The target is SsgA, a sporulation and cell division protein from actinomycetes, and the binder is a nanobody, a single antibody domain of 119 residues.

Target, SsgA: MDKESDLIRGTIVFGLRTFGADPLPVQADLEYDPEDPYAVVVAYHSGGGTVRWMFGRDLLADGLLTPSGEGDVIISPADDTSIVIFALSAPDGCAVLEAPAQELAEFLDRTYDVVPAGSEPEWFDFDQEIGKLVTES
Binder, starting design: QVQLQESGGGLVQAGGSLRLSCAASGISISGYDVAWYRQTPGKQRERIAIIILGFGPFYVDSVKGRFTISRDDAKNTMYLQMNSLIPEDTAVYYCNLGRVTPPDEYEFWGRGTQVTVSS

In silico complex, binder last:
């Protein structure tokens, strides 16, 4: 089974908020691997570099509907419901990104078509993860 | 008393290079967005380069590939390396510290340094 052909990918342009001006466009590549079924990887491309973040799939889905999140990551619908807000916080600063809600929802729908909600354990390769731990001593 | 002080401006021939520095005192630049602006006669001040925490750098098209913004938090200083200068780069250059945390948005500005590019 070719793992590369099973990946779900999308490209979304986020708006990175900045003081006093229009948001800066940041192209992001989203990737979902059914064998890591709880997570979505988002690779943000800016200034010749890439910043990678991992978000819970269900966190993204919940955040489209209502403010959702834990710790330093809050995902919530904006007043303009065509926009979803990613509020990323750390002790050394914060970033606020805007995503088109429909494009994010369509990406997530594609992931749920492959790995329905609640079926994630059927895809998780627990034996492979145990093998990684055994090789650490 | 927060103070941003630019240095490194001056007169340079077209095709030349300058390195602008902006030293901060009274505040740590760690945790802030850093930016460079410029203002030419008869135009509004333009943000030409910015580093947002965790993202960046970003540049306007007119300086991409020629200018490089950087920061050294240990020295509490930000920089603008300006290469392949052209007469259109003649302007007053300002450094800026910003923090996008609504509703408490903060900005601090330098006093500006003149860059003049002769043909």
């Amino acid at each position: 089974m070719d793992k590369e052909s099973d990946l779900i990918r999308g490209t979304i342009v986020f708006g990175l908020r900045t003081f006093g001006a229009d948001p800066l466009p940041v192209q992001a590549d989203l990737e979902y691997d059914p064998e890591d079924p709880y997570a979505v990887v988002v690779a943000y491309h800016s200034g010749g570099g890439t910043v990678r973040w991992m978000f819970g799939r269900d966190l993204l889905a919940d955040g489209l509907l209502t403010p959702s999140g834990e710790g330093d990551v809050i995902i919530s619908p904006a007043d303009d419901t065509s926009i979803v807000i990613f509020a990323l916080s750390a002790p050394d600063g914060c970033a606020v990104l805007e995503a088109p809600a429909q494009e994010l929802a369509e990406f997530l729908d594609r992931t749920y078509d492959v790995v329905p909600a609640g079926s994630e354990p059927e895809w998780f390769d627990f034996d492979q993860e145990i093998g990684k731990l055994v090789t650490e001593s | 008393q927060v103070q941003l002080q630019e240095s490194g401006g001056g007169l340079v021939q077209a095709g030349g290079s300058l390195r602008l520095s902006c030293a901060a005192s009274g505040i740590s630049i760690s945790g802030y967005d850093v930016a460079w602006y410029r203002q030419t006669p008869g135009k509004q001040r333009e943000r030409i380069a910015i580093i947002i925490l965790g993202f960046g750098p970003f540049y306007v098209d007119s300086v991409k590939g020629r200018f490089t913004i950087s920061r050294d938090d240990a020295k509490n200083t930000m920089y603008l390396q300006m290469n392949s200068l052209i007469p259109e780069d003649t302007a007053v250059y300002y450094c800026n510290l910003g923090r996008v945390t609504p509703p408490d948005e903060y900005e601090f500005w330098g006093r500006g340094t003149q860059v003049t590019v002769s043909s």

Residues are numbered sequentially along each chain, not by an antibody scheme. The site on the target combines strand residues, including Leu16, Leu24, Val26, Tyr44, Ser46, Ala95, Val96 and Leu97, with loop residues such as Arg17, Thr18, Phe19, Gly47 and Asp92. Much of it is greasy, with polar backbone exposed along the edges.

In the starting design, CDR2 covers the strands. The binder's Phe55 rests on Leu16, Tyr44, Ala95 and Leu97, and its Phe58 on Leu16, Leu24, Val26 and Ser46. Gly56 uses its backbone to hydrogen-bond Ser46. CDR3 reaches the target's Phe19 through Val100, Glu105 and Glu107. The structures and binding effects described here are all computed, and only experiments could confirm them.

The first mutant carries two neighbouring CDR2 changes, Phe55 to Trp and Gly56 to Ser. It shows reduced predicted binding to the target, so the starting design stays the best so far. Before the changes, Phe55 sits among Leu16, Tyr44, Ala95 and Leu97, while Gly56 makes its backbone bond to Ser46. Afterwards the model gives no reliable placement, so the new contacts cannot be read. One possibility is that the bulkier Trp fits poorly where Phe was, but the pair cannot be separated.

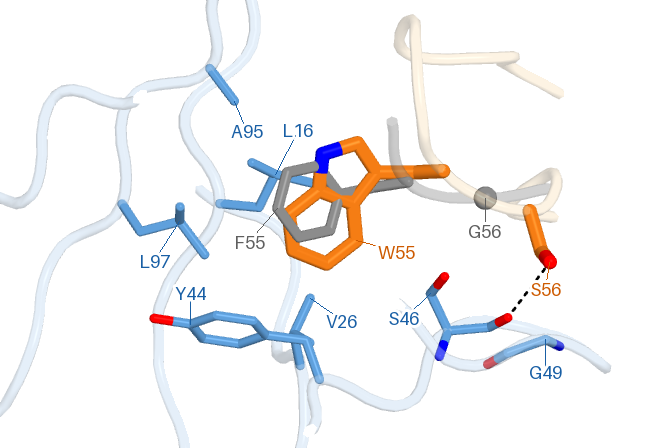
Phe55 to Trp and Gly56 to Ser, with the old side chains in gray, the new ones in orange and target residues including Leu16, Tyr44, Ser46 and Leu97 in blue. These views use one predicted model apiece and draw its polar contacts as dashes; only those that persist from model to model count as bonds in the text.

Next come Gly31 to Ser in CDR1 with Ile50 to Thr and Phe55 to Val in CDR2. Together they are a large predicted loss for binding, and none is kept. Gly31 only grazes the target's Asp92 and Gly93, and Ile50 its Thr18 and Leu24; Phe55 is the main contact of the three. The mutant's pose is again unreliable. Val is much smaller than Phe and Thr more polar than Ile, so lost greasy contact is a plausible cause.

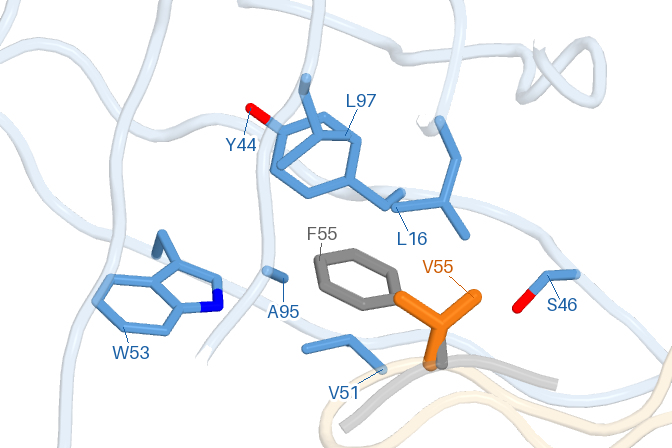
Phe55 to Val, with the variant laid onto the earlier design's pose, near target residues Leu16, Tyr44, Trp53, Ala95 and Leu97.

Two CDR3 changes follow, Pro103 to Asp and Tyr106 to Phe. The binder bearing them is predicted to outperform the best design so far, and both are carried forward. Neither explains this directly: residue 103 has no steady contact before or after, and residue 106 stays at the fringe of the target's Phe19. The modelled gains lie elsewhere, with Phe55 reaching Leu88, Asn96 reaching Phe19 and Pro102 reaching Val96. Perhaps the loop settles slightly differently.

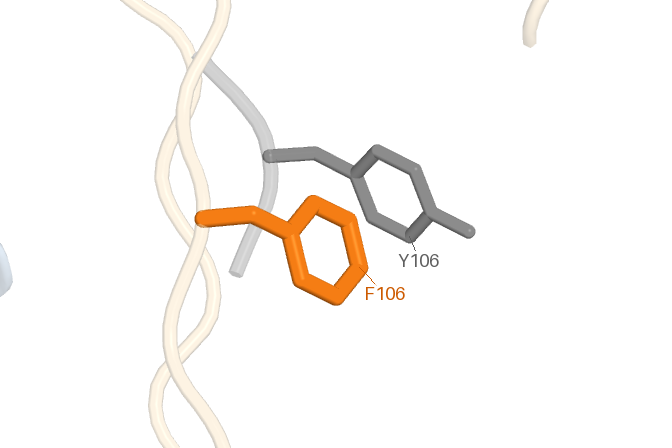
Tyr106 to Phe, where no target residue is close enough to be drawn.

Applied to the best design so far, Phe55 to Tyr in CDR2 with Thr101 to Ser in CDR3 is predicted to disfavor binding strongly. Both are dropped. Phe55 now touches Leu16, Tyr44, Leu88, Ala95 and Leu97, and Thr101 skims Cys94 and Val96. The mutant has no trustworthy pose. Tyr adds a polar hydroxyl to a ring in greasy surroundings, which may carry a cost, though the change at 101 came with it.

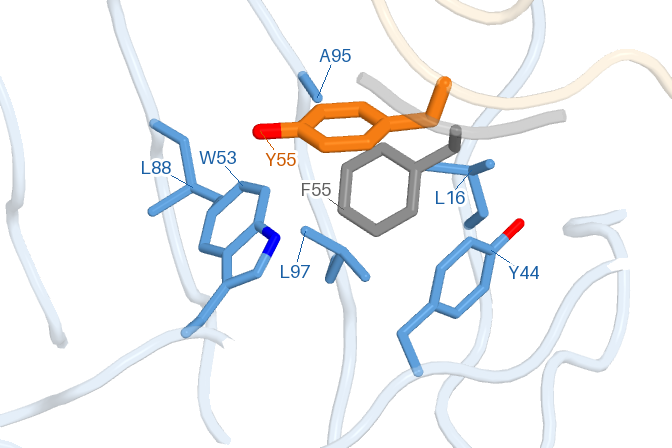
Phe55 to Tyr, with the variant laid onto the earlier design's pose, near target residues Leu16, Tyr44, Leu88, Ala95 and Leu97.

The mutant with Phe58 to Ile in CDR2 and Pro102 to Phe in CDR3 shows greatly reduced predicted binding to the target, and the best design so far stands. Phe58 had covered Leu16, Leu24 and Val26; Ile58 keeps only Leu24. Phe102 leaves Val96 for Ser76, Ile85 and Ala87, while Ile52 loses Thr18 and Asn96 loses Phe19. The smaller Ile probably fills less of the pocket, but the shift at 102 may matter as much.

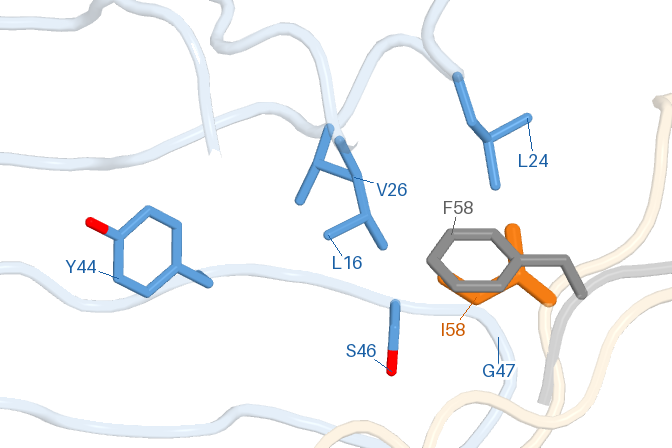
Phe58 to Ile, near target residues Leu16, Leu24, Val26 and Ser46.

Ser30 to Ala in CDR1 with Phe55 to Leu in CDR2 is a large predicted loss for binding, and neither change is kept. Ser30 had only light contact with Pro91 and Asp92, and Ala30 has none that lasts. Leu55 still meets Leu16 and Tyr44 and adds Trp53, but gives up Leu88, Ala95 and Leu97. A smaller side chain without an aromatic ring plausibly covers this patch less well.

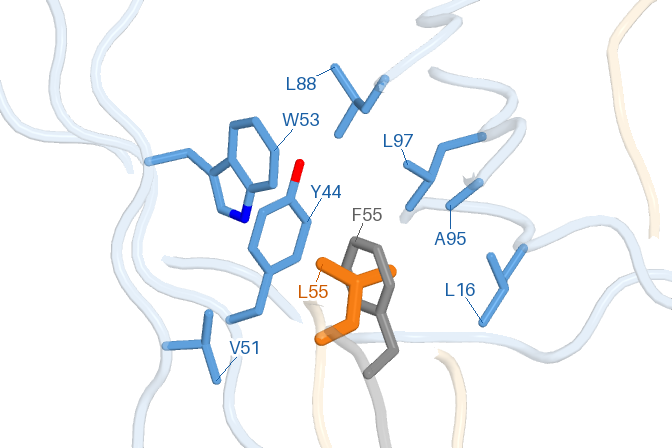
Phe55 to Leu, near target residues Leu16, Tyr44, Trp53, Leu88, Ala95 and Leu97.

Now consider Val34 to Ile in CDR1 with Ile52 to Val in CDR2. The binder bearing both is predicted to outperform the best design so far, and both are retained. Residue 34 makes no steady contact in either form. Residue 52 keeps Leu16 but exchanges Thr18 for Ala95, and Val100 gains Val96. The shorter Val may suit this spot beside Ala95, although the pair was not split.

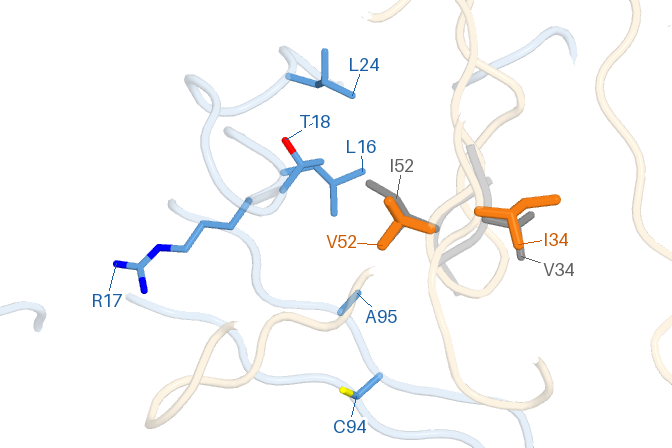
Ile52 to Val and Val34 to Ile, near target residues Leu16, Thr18, Cys94 and Ala95.

Applied to the best design so far, Gly31 to Asn in CDR1 with Phe55 to Leu in CDR2 is predicted to disfavor binding strongly, and both are discarded. Asn31 loses the light touch on Asp92 and Gly93. Leu55 holds Leu16, Tyr44, Val51 and Leu97 but lets go of Ala95, and Leu53 loses Cys94 and Ala95. Pro57 gains contact and a backbone hydrogen bond with Gly47, evidently without rescuing the design.

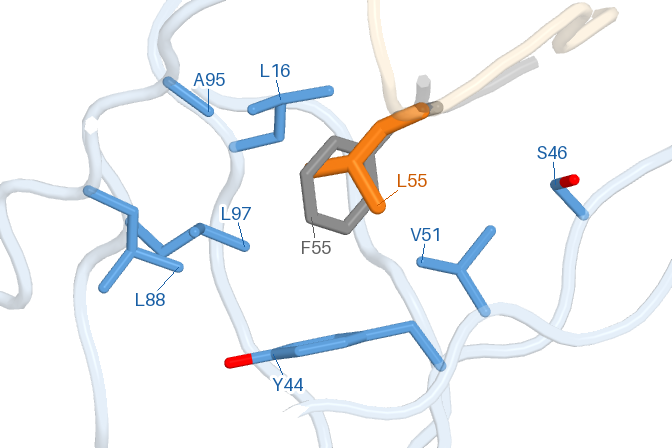
Phe55 to Leu, made alongside Gly31 to Asn, near target residues Leu16, Tyr44, Val51, Ala95 and Leu97.

The mutant with Phe55 to Leu in CDR2 and Phe106 to Glu in CDR3 shows reduced predicted binding to the target, and the best design so far is unchanged. Leu55 keeps Leu16 and Val51 but loses Tyr44, Ala95 and Leu97. Glu106 stays on the edge of Phe19, much as Phe106 did. The thinner cover from Leu is a reasonable explanation, with a possible share from the new charge.

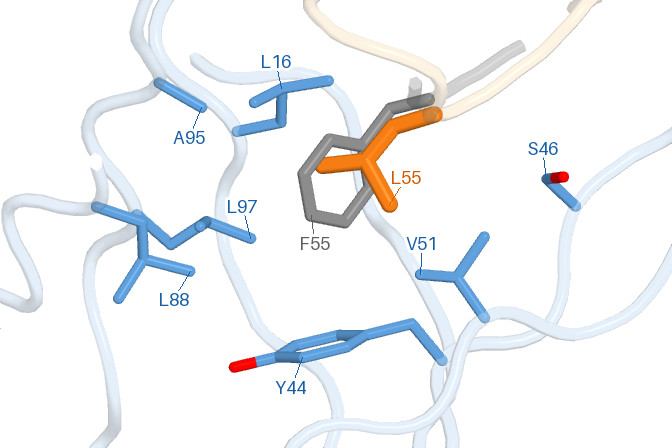
Phe55 to Leu, made alongside Phe106 to Glu, near target residues Leu16, Tyr44, Val51, Ala95 and Leu97.

Three changes come together here: Asp33 to Tyr in CDR1, and Asp104 to Glu and Glu107 to Asp in CDR3. They are a predicted gain for binding, and all three are carried forward. Asp33 barely reached Cys94. Tyr33 lies against Thr18, and its side chain hydrogen-bonds the backbone of Phe19. Residue 104 has no steady contact, and 107 keeps both its acid and its contact with Phe19. The larger Tyr, able to hydrogen-bond, is the likeliest contributor, but this is not isolated.

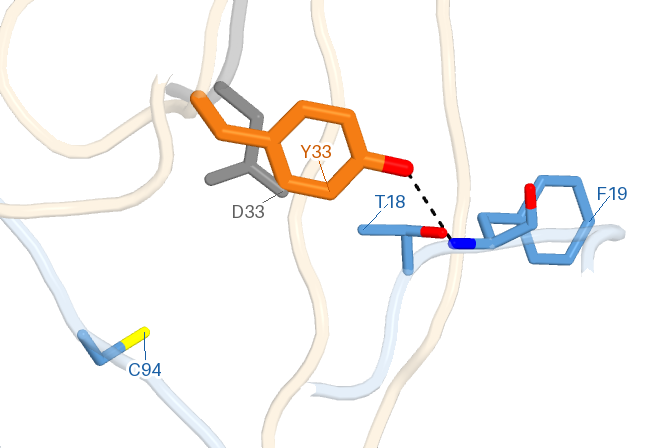
Asp33 to Tyr, near target residues Thr18, Phe19 and Cys94.

A mutant with Tyr33 to Asp in CDR1, Val52 to Leu in CDR2 and Phe106 to Tyr in CDR3 is predicted to underperform the best design so far by a wide margin, so nothing changes. Asp33 loses both Thr18 and the bond to Phe19. Leu52 keeps Leu16 but swaps Ala95 for Thr18, while Val100 loses Val96. Thr101 gains Cys94. Losing Tyr33's contacts is a plausible reason, with the other two changes possibly adding to it.

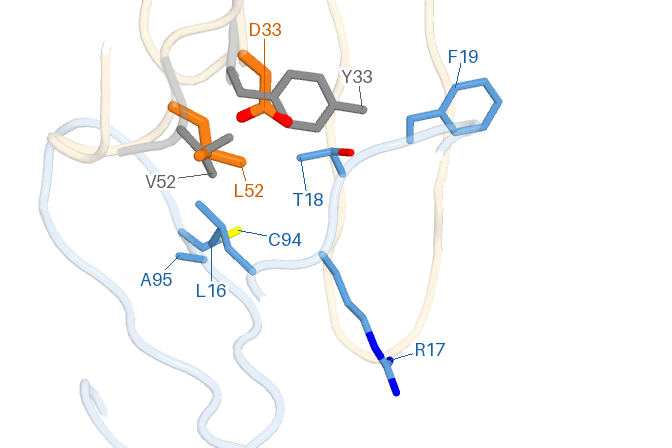
Val52 to Leu and Tyr33 to Asp, near target residues Leu16, Thr18, Phe19 and Ala95.

Applied to the best design so far, Glu105 to Phe with Phe106 to Val, both in CDR3, is predicted to disfavor binding. Both are rejected. Phe105 still rests on the target's Phe19, as Glu105 did, while Val106 no longer reaches it. Tyr33, itself unchanged, loses Thr18 and its hydrogen bond to Phe19. Extra bulk at 105 may disturb this shared corner.

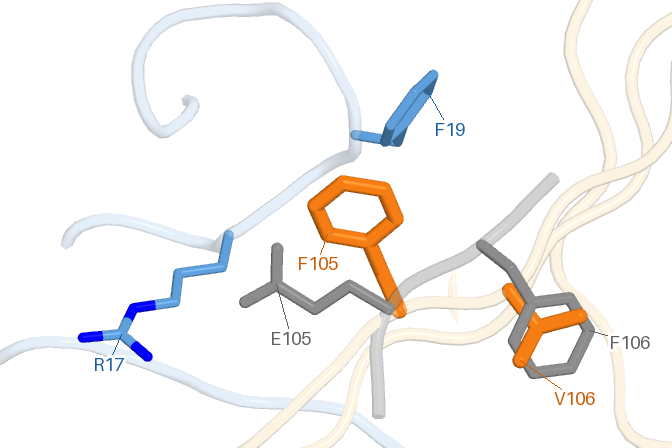
Glu105 to Phe and Phe106 to Val, near target residues Arg17 and Phe19.

The mutant with Phe55 to Trp and Gly56 to Tyr in CDR2, plus Asp107 to Leu in CDR3, shows greatly reduced predicted binding to the target. The best design so far remains. Trp55 keeps Tyr44 and Leu97 and adds Val26 and Ser46, but loses Leu16 and Ala95. Tyr56 retains the backbone bond to Ser46 and gains Gly47 and Gly49; Leu107 still touches Phe19. Elsewhere, Tyr33 loses its hydrogen bond, Val52 loses Ala95 and Leu53 loses Cys94. The added bulk in CDR2 may push neighbours out of place.

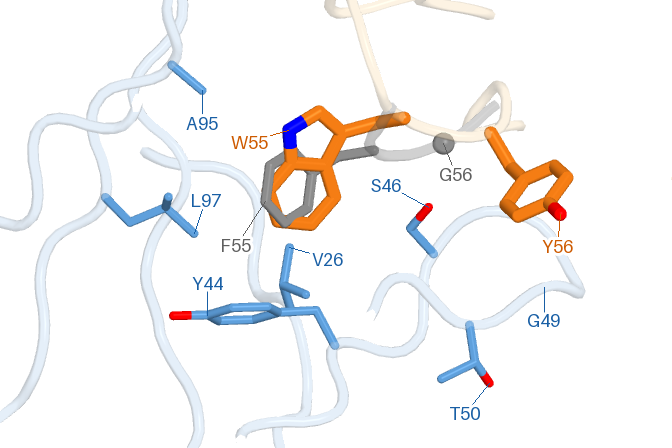
Phe55 to Trp and Gly56 to Tyr, near target residues Val26, Tyr44, Ser46, Gly49 and Leu97.

Tyr33 to Ser in CDR1, Phe58 to Tyr in CDR2 and Val100 to Thr in CDR3 together are a large predicted loss for binding, and none is adopted. Ser33 touches Phe19 but loses Thr18 and the hydrogen bond. Tyr58 keeps Leu24 and Ser46 and loses Leu16 and Val26. Thr100 loses only Thr18. Less greasy contact at 58 and a shorter side chain at 33 both fit the result.

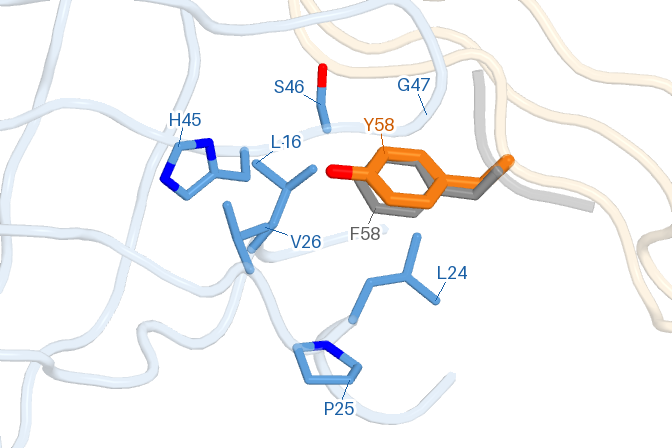
Phe58 to Tyr, near target residues Leu16, Leu24, Val26 and Ser46.

With Ile50 to Glu in CDR2 and Arg99 to Gln in CDR3, the binder is predicted to underperform the best design so far by a wide margin, and both changes are dropped. Ile50 rests on Thr18; Glu50 only skims Thr18 and Leu24. Gln99 trades Arg99's contact with Cys94 for a faint one with Phe19. Tyr33's hydrogen bond and Pro102's contact with Ala87 also go. A charge placed beside Leu24 is a likely penalty, though not the only candidate.

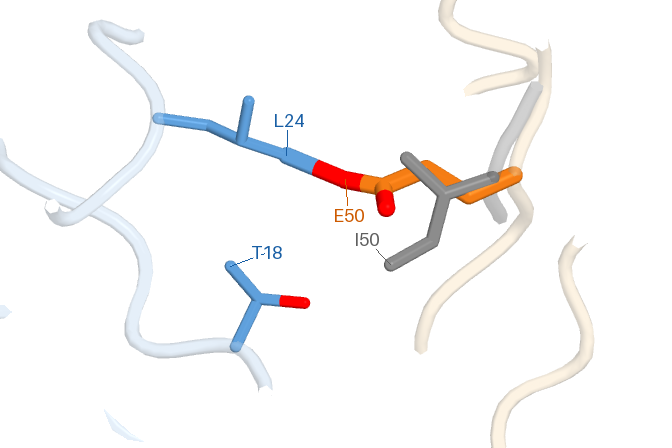
Ile50 to Glu, near target residues Thr18 and Leu24.

Applied to the best design so far, Phe58 to Trp in CDR2 with Thr101 to Ser and Asp107 to Thr in CDR3 is predicted to disfavor binding strongly, and none is kept. Trp58 retains Leu16, Leu24 and Val26, loses Ser46, and gains a side-chain hydrogen bond to the backbone of Pro25. Residues 101 and 107 keep their contacts, and Val52 loses Ala95. The contacts do not explain so large a drop.

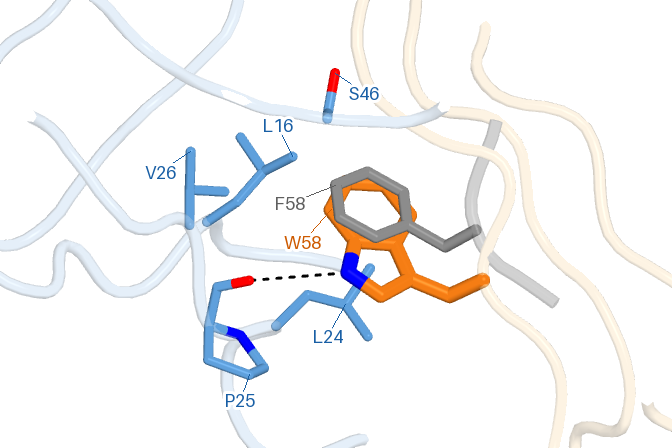
Phe58 to Trp, near target residues Leu16, Leu24, Pro25, Val26 and Ser46.

The overall best is therefore the mutant that brought in Tyr33, Glu104 and Asp107, on top of Ile34, Val52, Asp103 and Phe106. It is predicted to bind far better than the starting design.

Binder, final design: QVQLQESGGGLVQAGGSLRLSCAASGISISGYYIAWYRQTPGKQRERIAIIVLGFGPFYVDSVKGRFTISRDDAKNTMYLQMNSLIPEDTAVYYCNLGRVTPDEEFDFWGRGTQVTVSS

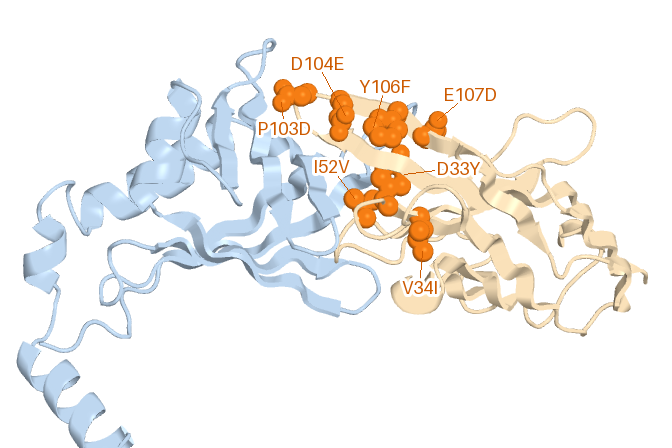
The whole final complex, with the target in pale blue, the binder in pale orange and the side chains that differ from the start as orange spheres.

What does this target want from a binder? The predictions favor a greasy CDR2 centred on Phe55 and Phe58. At 55, Trp, Tyr, Leu and Val all accompany losses, so both the size and the greasy character of Phe seem to matter. At 58, Ile, Tyr and Trp fare no better. Every one of these mutants carried other changes, so the pattern is suggestive rather than proven. Nearby, a small greasy Val at 52 and a greasy Ile at 50 look favorable, while Thr or Glu at 50 appears only in losing combinations. Gly56 is best left alone, since its backbone already bonds Ser46 and larger replacements came with losses.

Around the target's Thr18 and Phe19, the predictions favor Tyr33, whose side chain offers both contact and a hydrogen bond; Asp or Ser there accompanies large losses. Val100 adds greasy contact, and acids at 105 and 107 sit well against Phe19, though their separate value is untested. Phe106 belongs to the best design, but its light contact leaves its role unclear. The changes to avoid are charge or extra polarity in the greasy CDR2 patch, and swaps that gain one contact while loosening its neighbours.